A nanobody against a cyanobacterial acyl carrier protein

The target is an acyl carrier protein from Cyanophyceae, one of a family that ferries growing acyl chains between enzymes.

Target sequence: MIDEIKGLLEDVKGVPGFSKELSDSTNIIEDVKLDSLEMINFMLKIENELKVEIDFEQLEFSYFSSIKAFSEFLSKMKRLN

Starting nanobody: QVQLQESGGGLVQAGGSLRLSCAASGTIDNILSKGWYRQAPGKEREFVAAILSSGSIKYADSVKGRFTISRDNAKNTVYLQMNSLKPEDTAVYYCAVLRFDPERQTLLLYWGQGTQVTVSS

Predicted structure:
Amino acid sequence: MIDEIKGLLEDVKGVPGFSKELSDSTNIIEDVKLDSLEMINFMLKIENELKVEIDFEQLEFSYFSSIKAFSEFLSKMKRLN
Amino acid sequence: QVQLQESGGGLVQAGGSLRLSCAASGTIDNILSKGWYRQAPGKEREFVAAILSSGSIKYADSVKGRFTISRDNAKNTVYLQMNSLKPEDTAVYYCAVLRFDPERQTLLLYWGQGTQVTVSS
């Protein structure tokens, strides 16, 4: 899921090649610097592209501390067809 | 939690106007942004307009100059004034709110049920 997350972050930022600057340890908030609109767009793309339903009551802000942590969180979410 | 109710959709002729409303109720503190998205048949849900907690207002390029987002904090309501409507504006319009829960340290995204806007040629 990590490579898919990197691709979606690139799509949200609108900068070609942005995903190549990302690593598994990249902090989605502090390093990518998503504003609140970009955050909504990112989560919408996650649900649509990765076919998961995010349980927002479990979405702790700390899961954005790395792409790896966020990927592990998403792996626990309900699959959508 | 947050309940969002859209209203104001309907059928309108091209060139016409509609005003959408989104009333928020429940736990409405710590709102990071609120805004409008839309989904046309066979397409993904796309951004339309938002007001961020900083006061910054953002629009999709396709609606700039035609749509205006505004809010009434006393009524916990956000509005979308849609002018110069085109058939390509036909979609279900959704209200969205991003909220931070400081007690659980969680990020919460809420959607309304949607309101249909249909623009006939």

The site is largely helical. Target residues L37, M39, I40, M43, L44, F56, L59, F61 and F64 provide a nonpolar surface, accompanied by polar S36 and N41 and acids such as D35 and E57. The starting nanobody meets it mainly through CDR3 and framework residues, including Y37, F47 and W111. Numbering is sequential along each chain and follows no antibody convention.

All structures and effects on binding described here are computed, and none has been checked by experiment. Each candidate is made from, and compared with, the best design so far, called the parent.

1. The first candidate combines L32I in CDR1 with L98G in CDR3. In the parent, L32 makes a backbone hydrogen bond to target S36, and L98 rests on target S36, M39 and I40. The candidate underperforms in silico and is set aside. It has no reliable bound model, but glycine plausibly leaves nonpolar surface uncovered; L32I may also contribute.

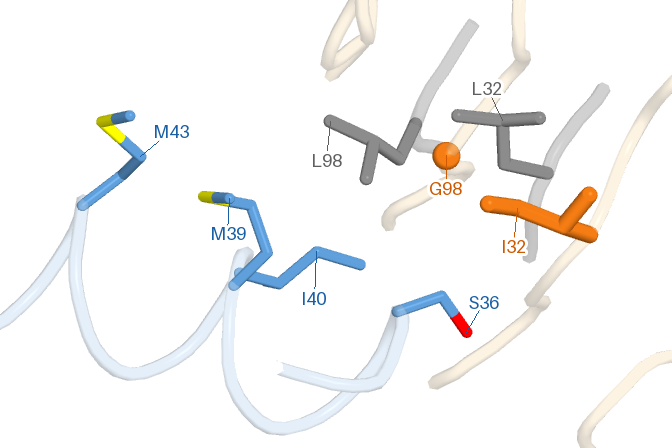
L98G and L32I beside target S36, M39, I40 and M43, with old side chains gray, new ones orange and target residues blue. Dashes in these pictures mark polar contacts in a single prediction; the description keeps to bonds found in a majority of the models.

2. K58R in CDR2 replaces a lysine lying against target L37, while L98F replaces the leucine over target S36, M39 and I40. The result is a predicted gain, and this becomes the parent. R58 keeps the L37 contact and forms a salt bridge with target D35, while F98 reaches target M43 as well as the leucine's partners. Elsewhere, binder L52 and E44 pick up target D35 and N48, respectively, and binder R45, L107 and L109 lose some packing. Charge pairing and fuller nonpolar coverage could each explain the gain.

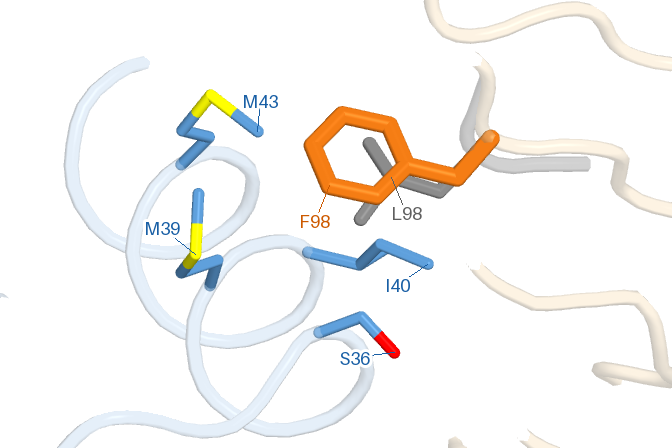
L98F with target S36, M39, I40 and M43.

3. L32Y puts an aromatic ring on the residue whose backbone bonds to target S36. A predicted loss follows, so leucine stays. The tyrosine only grazes S36, the hydrogen bond disappears, and binder L52 and L107 lose packing against target D35 and L59, respectively. The bulkier ring may shift how the nanobody sits.

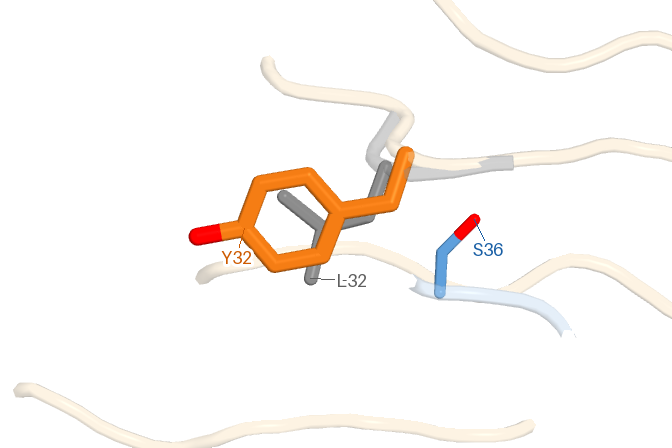
L32Y beside target S36.

4. L107A shortens a CDR3 leucine that nestles against target L59, F61 and F64 and shares a backbone hydrogen bond with L59. The candidate underperforms badly in silico and is dropped. No dependable complex emerges. Alanine retains the backbone groups, so lost hydrophobic packing is the likelier cause.

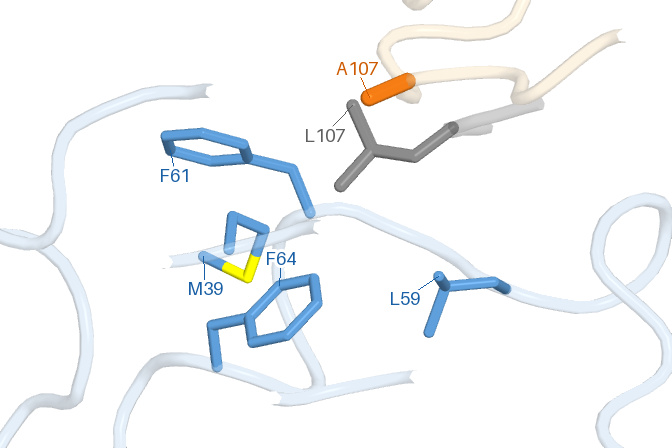
L107A with target M39, L59, F61 and F64.

5. R104Y replaces the CDR3 arginine paired with target E57, and L107I reshapes the leucine on target L59, F61 and F64. The predicted loss is large, and the parent stands. The binding geometry is uncertain; removing the charge, moving the side-chain branch nearer the backbone, or both could be responsible.

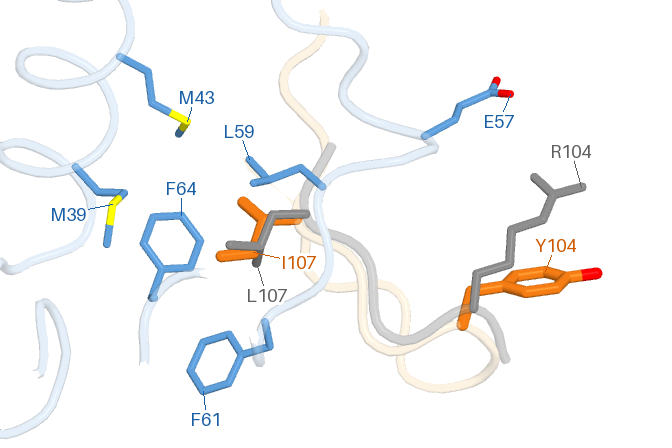
L107I and R104Y with target M39, M43, E57, L59, F61 and F64.

6. S33H enlarges a CDR1 serine in faint contact with target S36 and I40, while T106H replaces a CDR3 threonine lying on target L59 and E60. The candidate roughly matches the parent in silico and is not adopted. H33 hydrogen-bonds to S36 and packs against target S36, L37 and I40, but H106 retains only E60, and binder L107 loses its packing on L59. Gains in one loop may offset losses in the other.

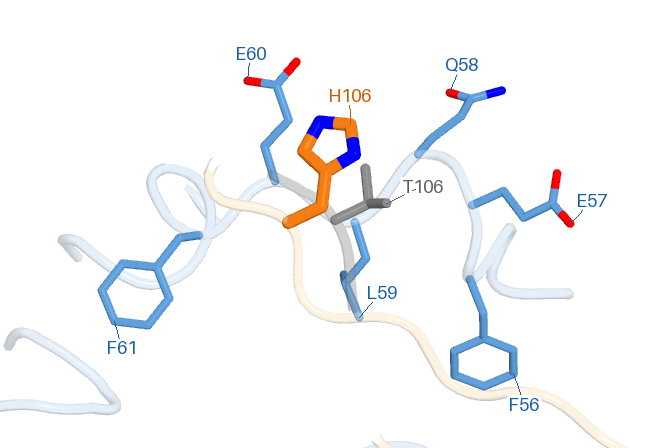
T106H alongside target residues F56 through F61.

7. S33Y alters the same lightly engaged serine, together with L109F at a CDR3 leucine touching target I40 and F56. In silico the pair underperforms by a wide margin, and neither is kept. Either ring might crowd the interface, although there is no trustworthy structure to show it.

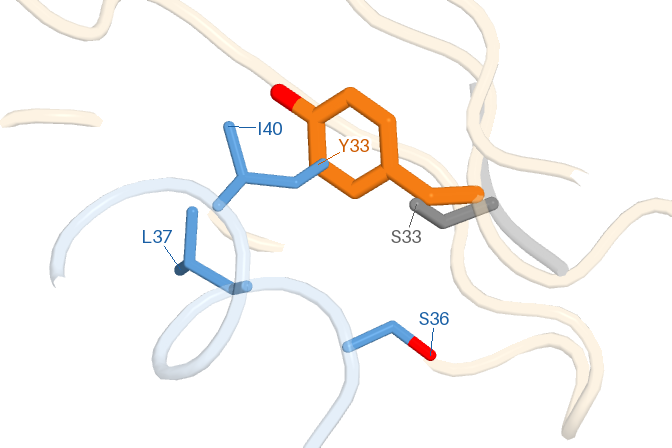
S33Y near target S36, L37 and I40.

8. L107V places a smaller hydrophobic residue where leucine meets target L59, F61 and F64. This brings a large predicted loss, and leucine remains. The model settles on no clear arrangement. Valine probably lacks the reach or shape to fit against the aromatic rings.

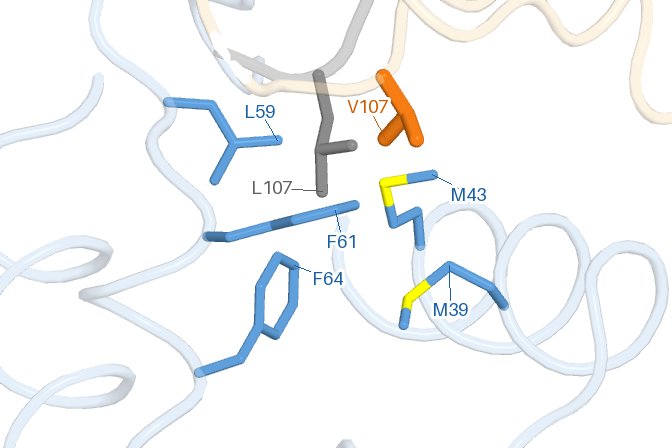
L107V with target M39, M43, L59, F61 and F64.

9. L52S trims the CDR2 leucine touching target D35, and F98L restores the original residue in place of the ring on target S36, M39, I40 and M43. The candidate falls far below the parent in silico and is discarded. Its contacts cannot be assigned reliably. Both substitutions remove nonpolar bulk, so either may weaken the predicted fit.

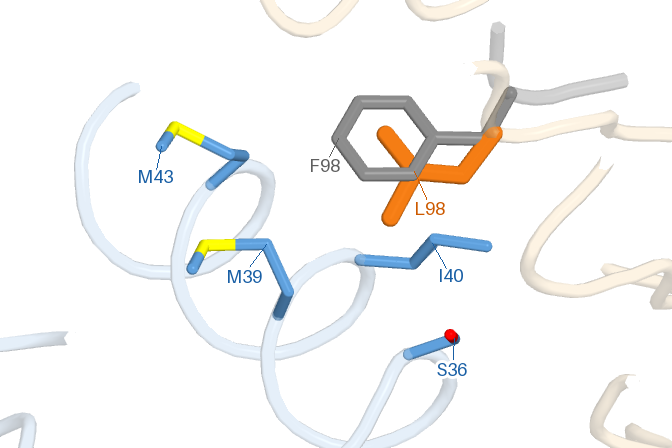
F98L with target S36, M39, I40 and M43.

10. L52T and R104N put small polar residues in place of the leucine on target D35 and the arginine paired with target E57. A steep predicted loss leaves the parent unchanged. No convincing bound orientation is found. Asparagine cannot form a salt bridge, but that cost cannot be separated from any lost packing at position 52.

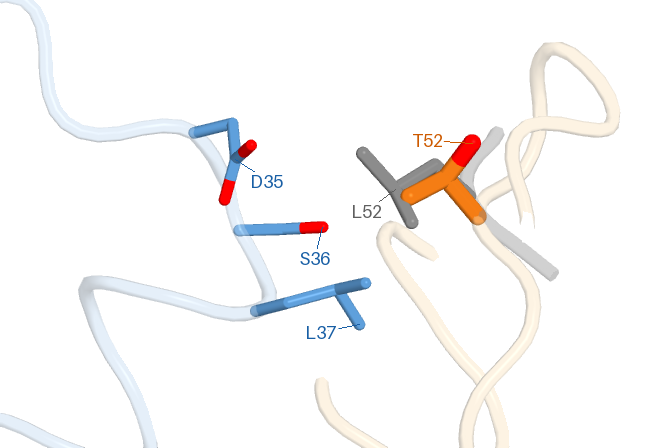
L52T beside target D35, S36 and L37.

11. Q105W changes a CDR3 residue joined to target F61 by a hydrogen bond between backbones. It underperforms in silico, so glutamine is retained. Tryptophan preserves the bond and adds packing on F61, yet binder L107 no longer packs against target L59. The new contact may come at the expense of a more useful one.

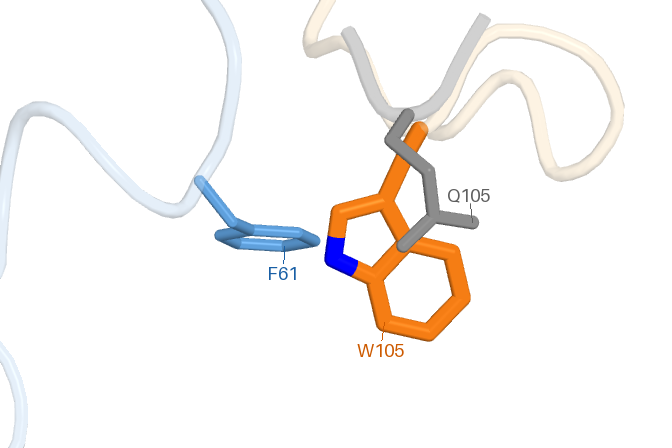
Q105W next to target F61.

12. L108N exchanges a CDR3 leucine resting on target F56 for a small amide. The candidate outperforms the parent in silico and replaces it. N108 hydrogen-bonds to the backbone of F56, suggesting that this position is better used to satisfy a polar main-chain group than to add nonpolar contact.

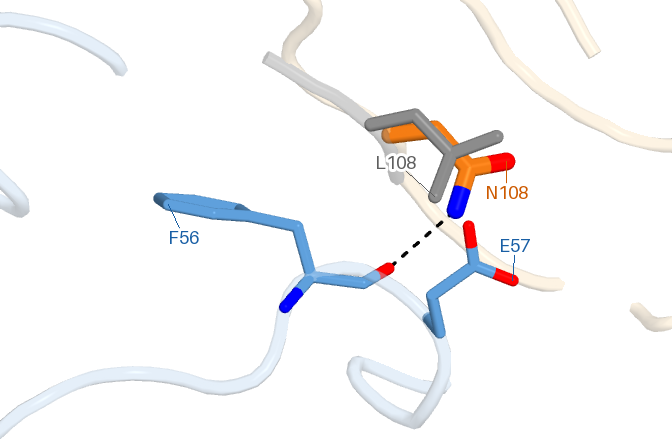
L108N with target F56 and E57.

13. F98R introduces a charge where phenylalanine covers target S36, M39, I40 and M43. The predicted loss is severe, and F98 stays. Although no reliable complex is obtained, a likely reason is the cost of burying arginine on a mostly nonpolar patch.

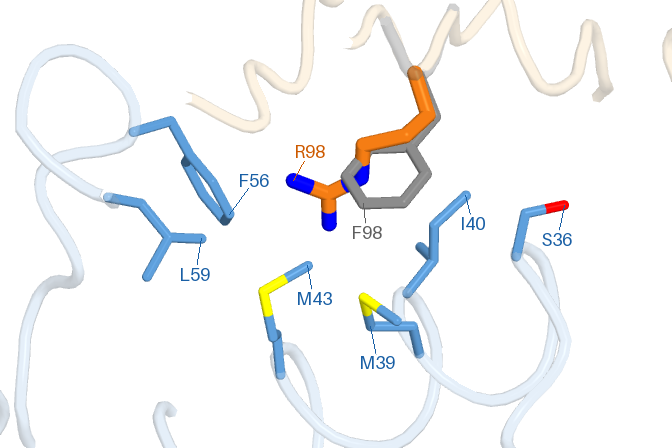
F98R laid onto the parent's pose, with target S36, M39, I40, M43, F56 and L59.

14. F98R, over that same patch, is now paired with R104K at the salt bridge to target E57. This candidate also underperforms heavily in silico and is not kept. Its placement is unresolved. Since F98R alone produces a large loss, the result says little about lysine.

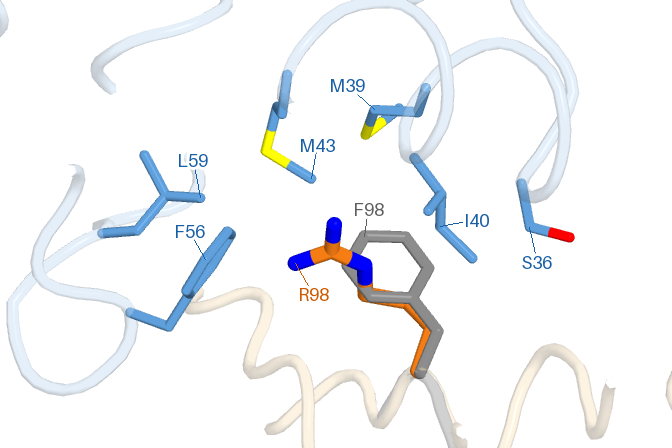
F98R from the double substitution, laid onto the parent's pose near target S36, M39, I40, M43, F56 and L59.

15. L107Q puts an amide in place of the leucine against target L59, F61 and F64. The outcome is a large predicted loss, and the parent is retained. No well-defined binding mode results. Glutamine has sufficient length, but its polar tip presumably gives up water with little compensation among these hydrophobic residues.

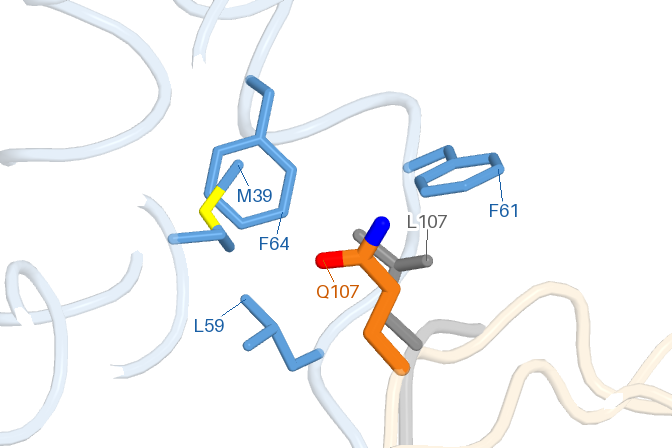
L107Q with target M39, L59, F61 and F64.

16. S33T adds a methyl group to the serine that skims target S36 and I40, and R104K changes the basic partner of target E57. The candidate far outperforms the parent in silico, and both substitutions are kept. T33 hydrogen-bonds to S36 and packs against I40, K104 preserves the salt bridge, and binder A50 and L52 gain contact with target L37. The new contacts suggest a snugger fit around threonine, though neither substitution is tested alone.

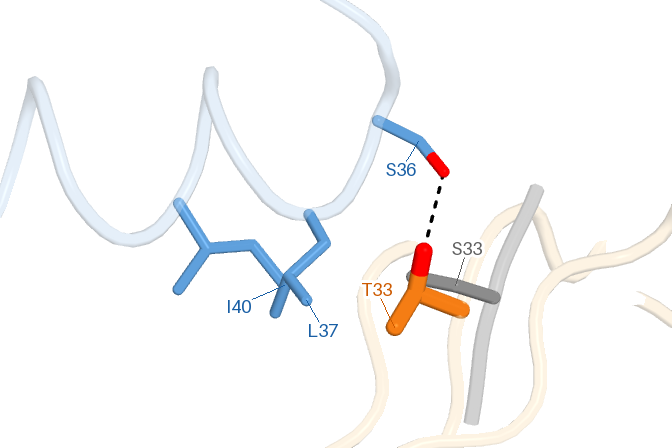
S33T with target S36, L37 and I40.

This last candidate is the best overall. It carries S33T, K58R, L98F, R104K and L108N, has a confidently modeled interface, and shows a large predicted gain over the start.

Final nanobody: QVQLQESGGGLVQAGGSLRLSCAASGTIDNILTKGWYRQAPGKEREFVAAILSSGSIRYADSVKGRFTISRDNAKNTVYLQMNSLKPEDTAVYYCAVFRFDPEKQTLNLYWGQGTQVTVSS

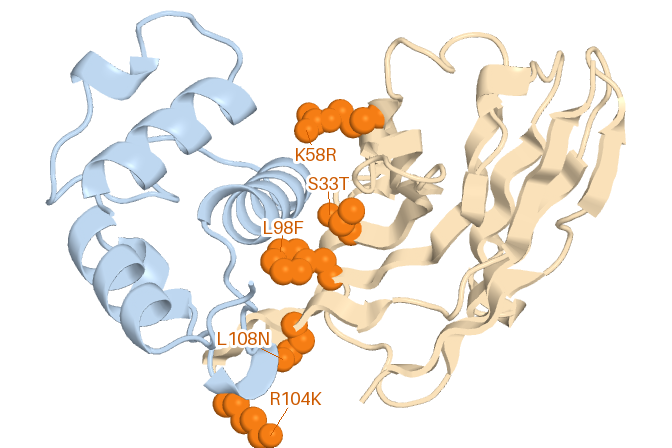
The final complex, with the target pale blue, the nanobody pale orange and side chains that differ from the start as orange spheres.

Against this target, the predictions favor a closely fitted hydrophobic center. Binder F98 covers target M39, I40 and M43, while binder L107 fits target L59, F61 and F64 better than alanine, valine or glutamine does. Binder L109 and framework Y37, F47 and W111 extend the nonpolar contact, although those framework positions are never varied.

Around this center, the favored design pairs basic residues with target acids, R58 with D35 and K104 with E57. It also uses compact hydrogen-bonding side chains, T33 for target S36 and N108 for the backbone of target F56, and keeps leucine at binder positions 32 and 52. The predictions argue against arginine at 98, smaller or polar residues at 107, and large aromatics at 32 or 105. More tentatively, since the evidence comes from paired substitutions, they discourage shrinking 52 or 98, neutralizing 104, and introducing Y33, I107 or F109.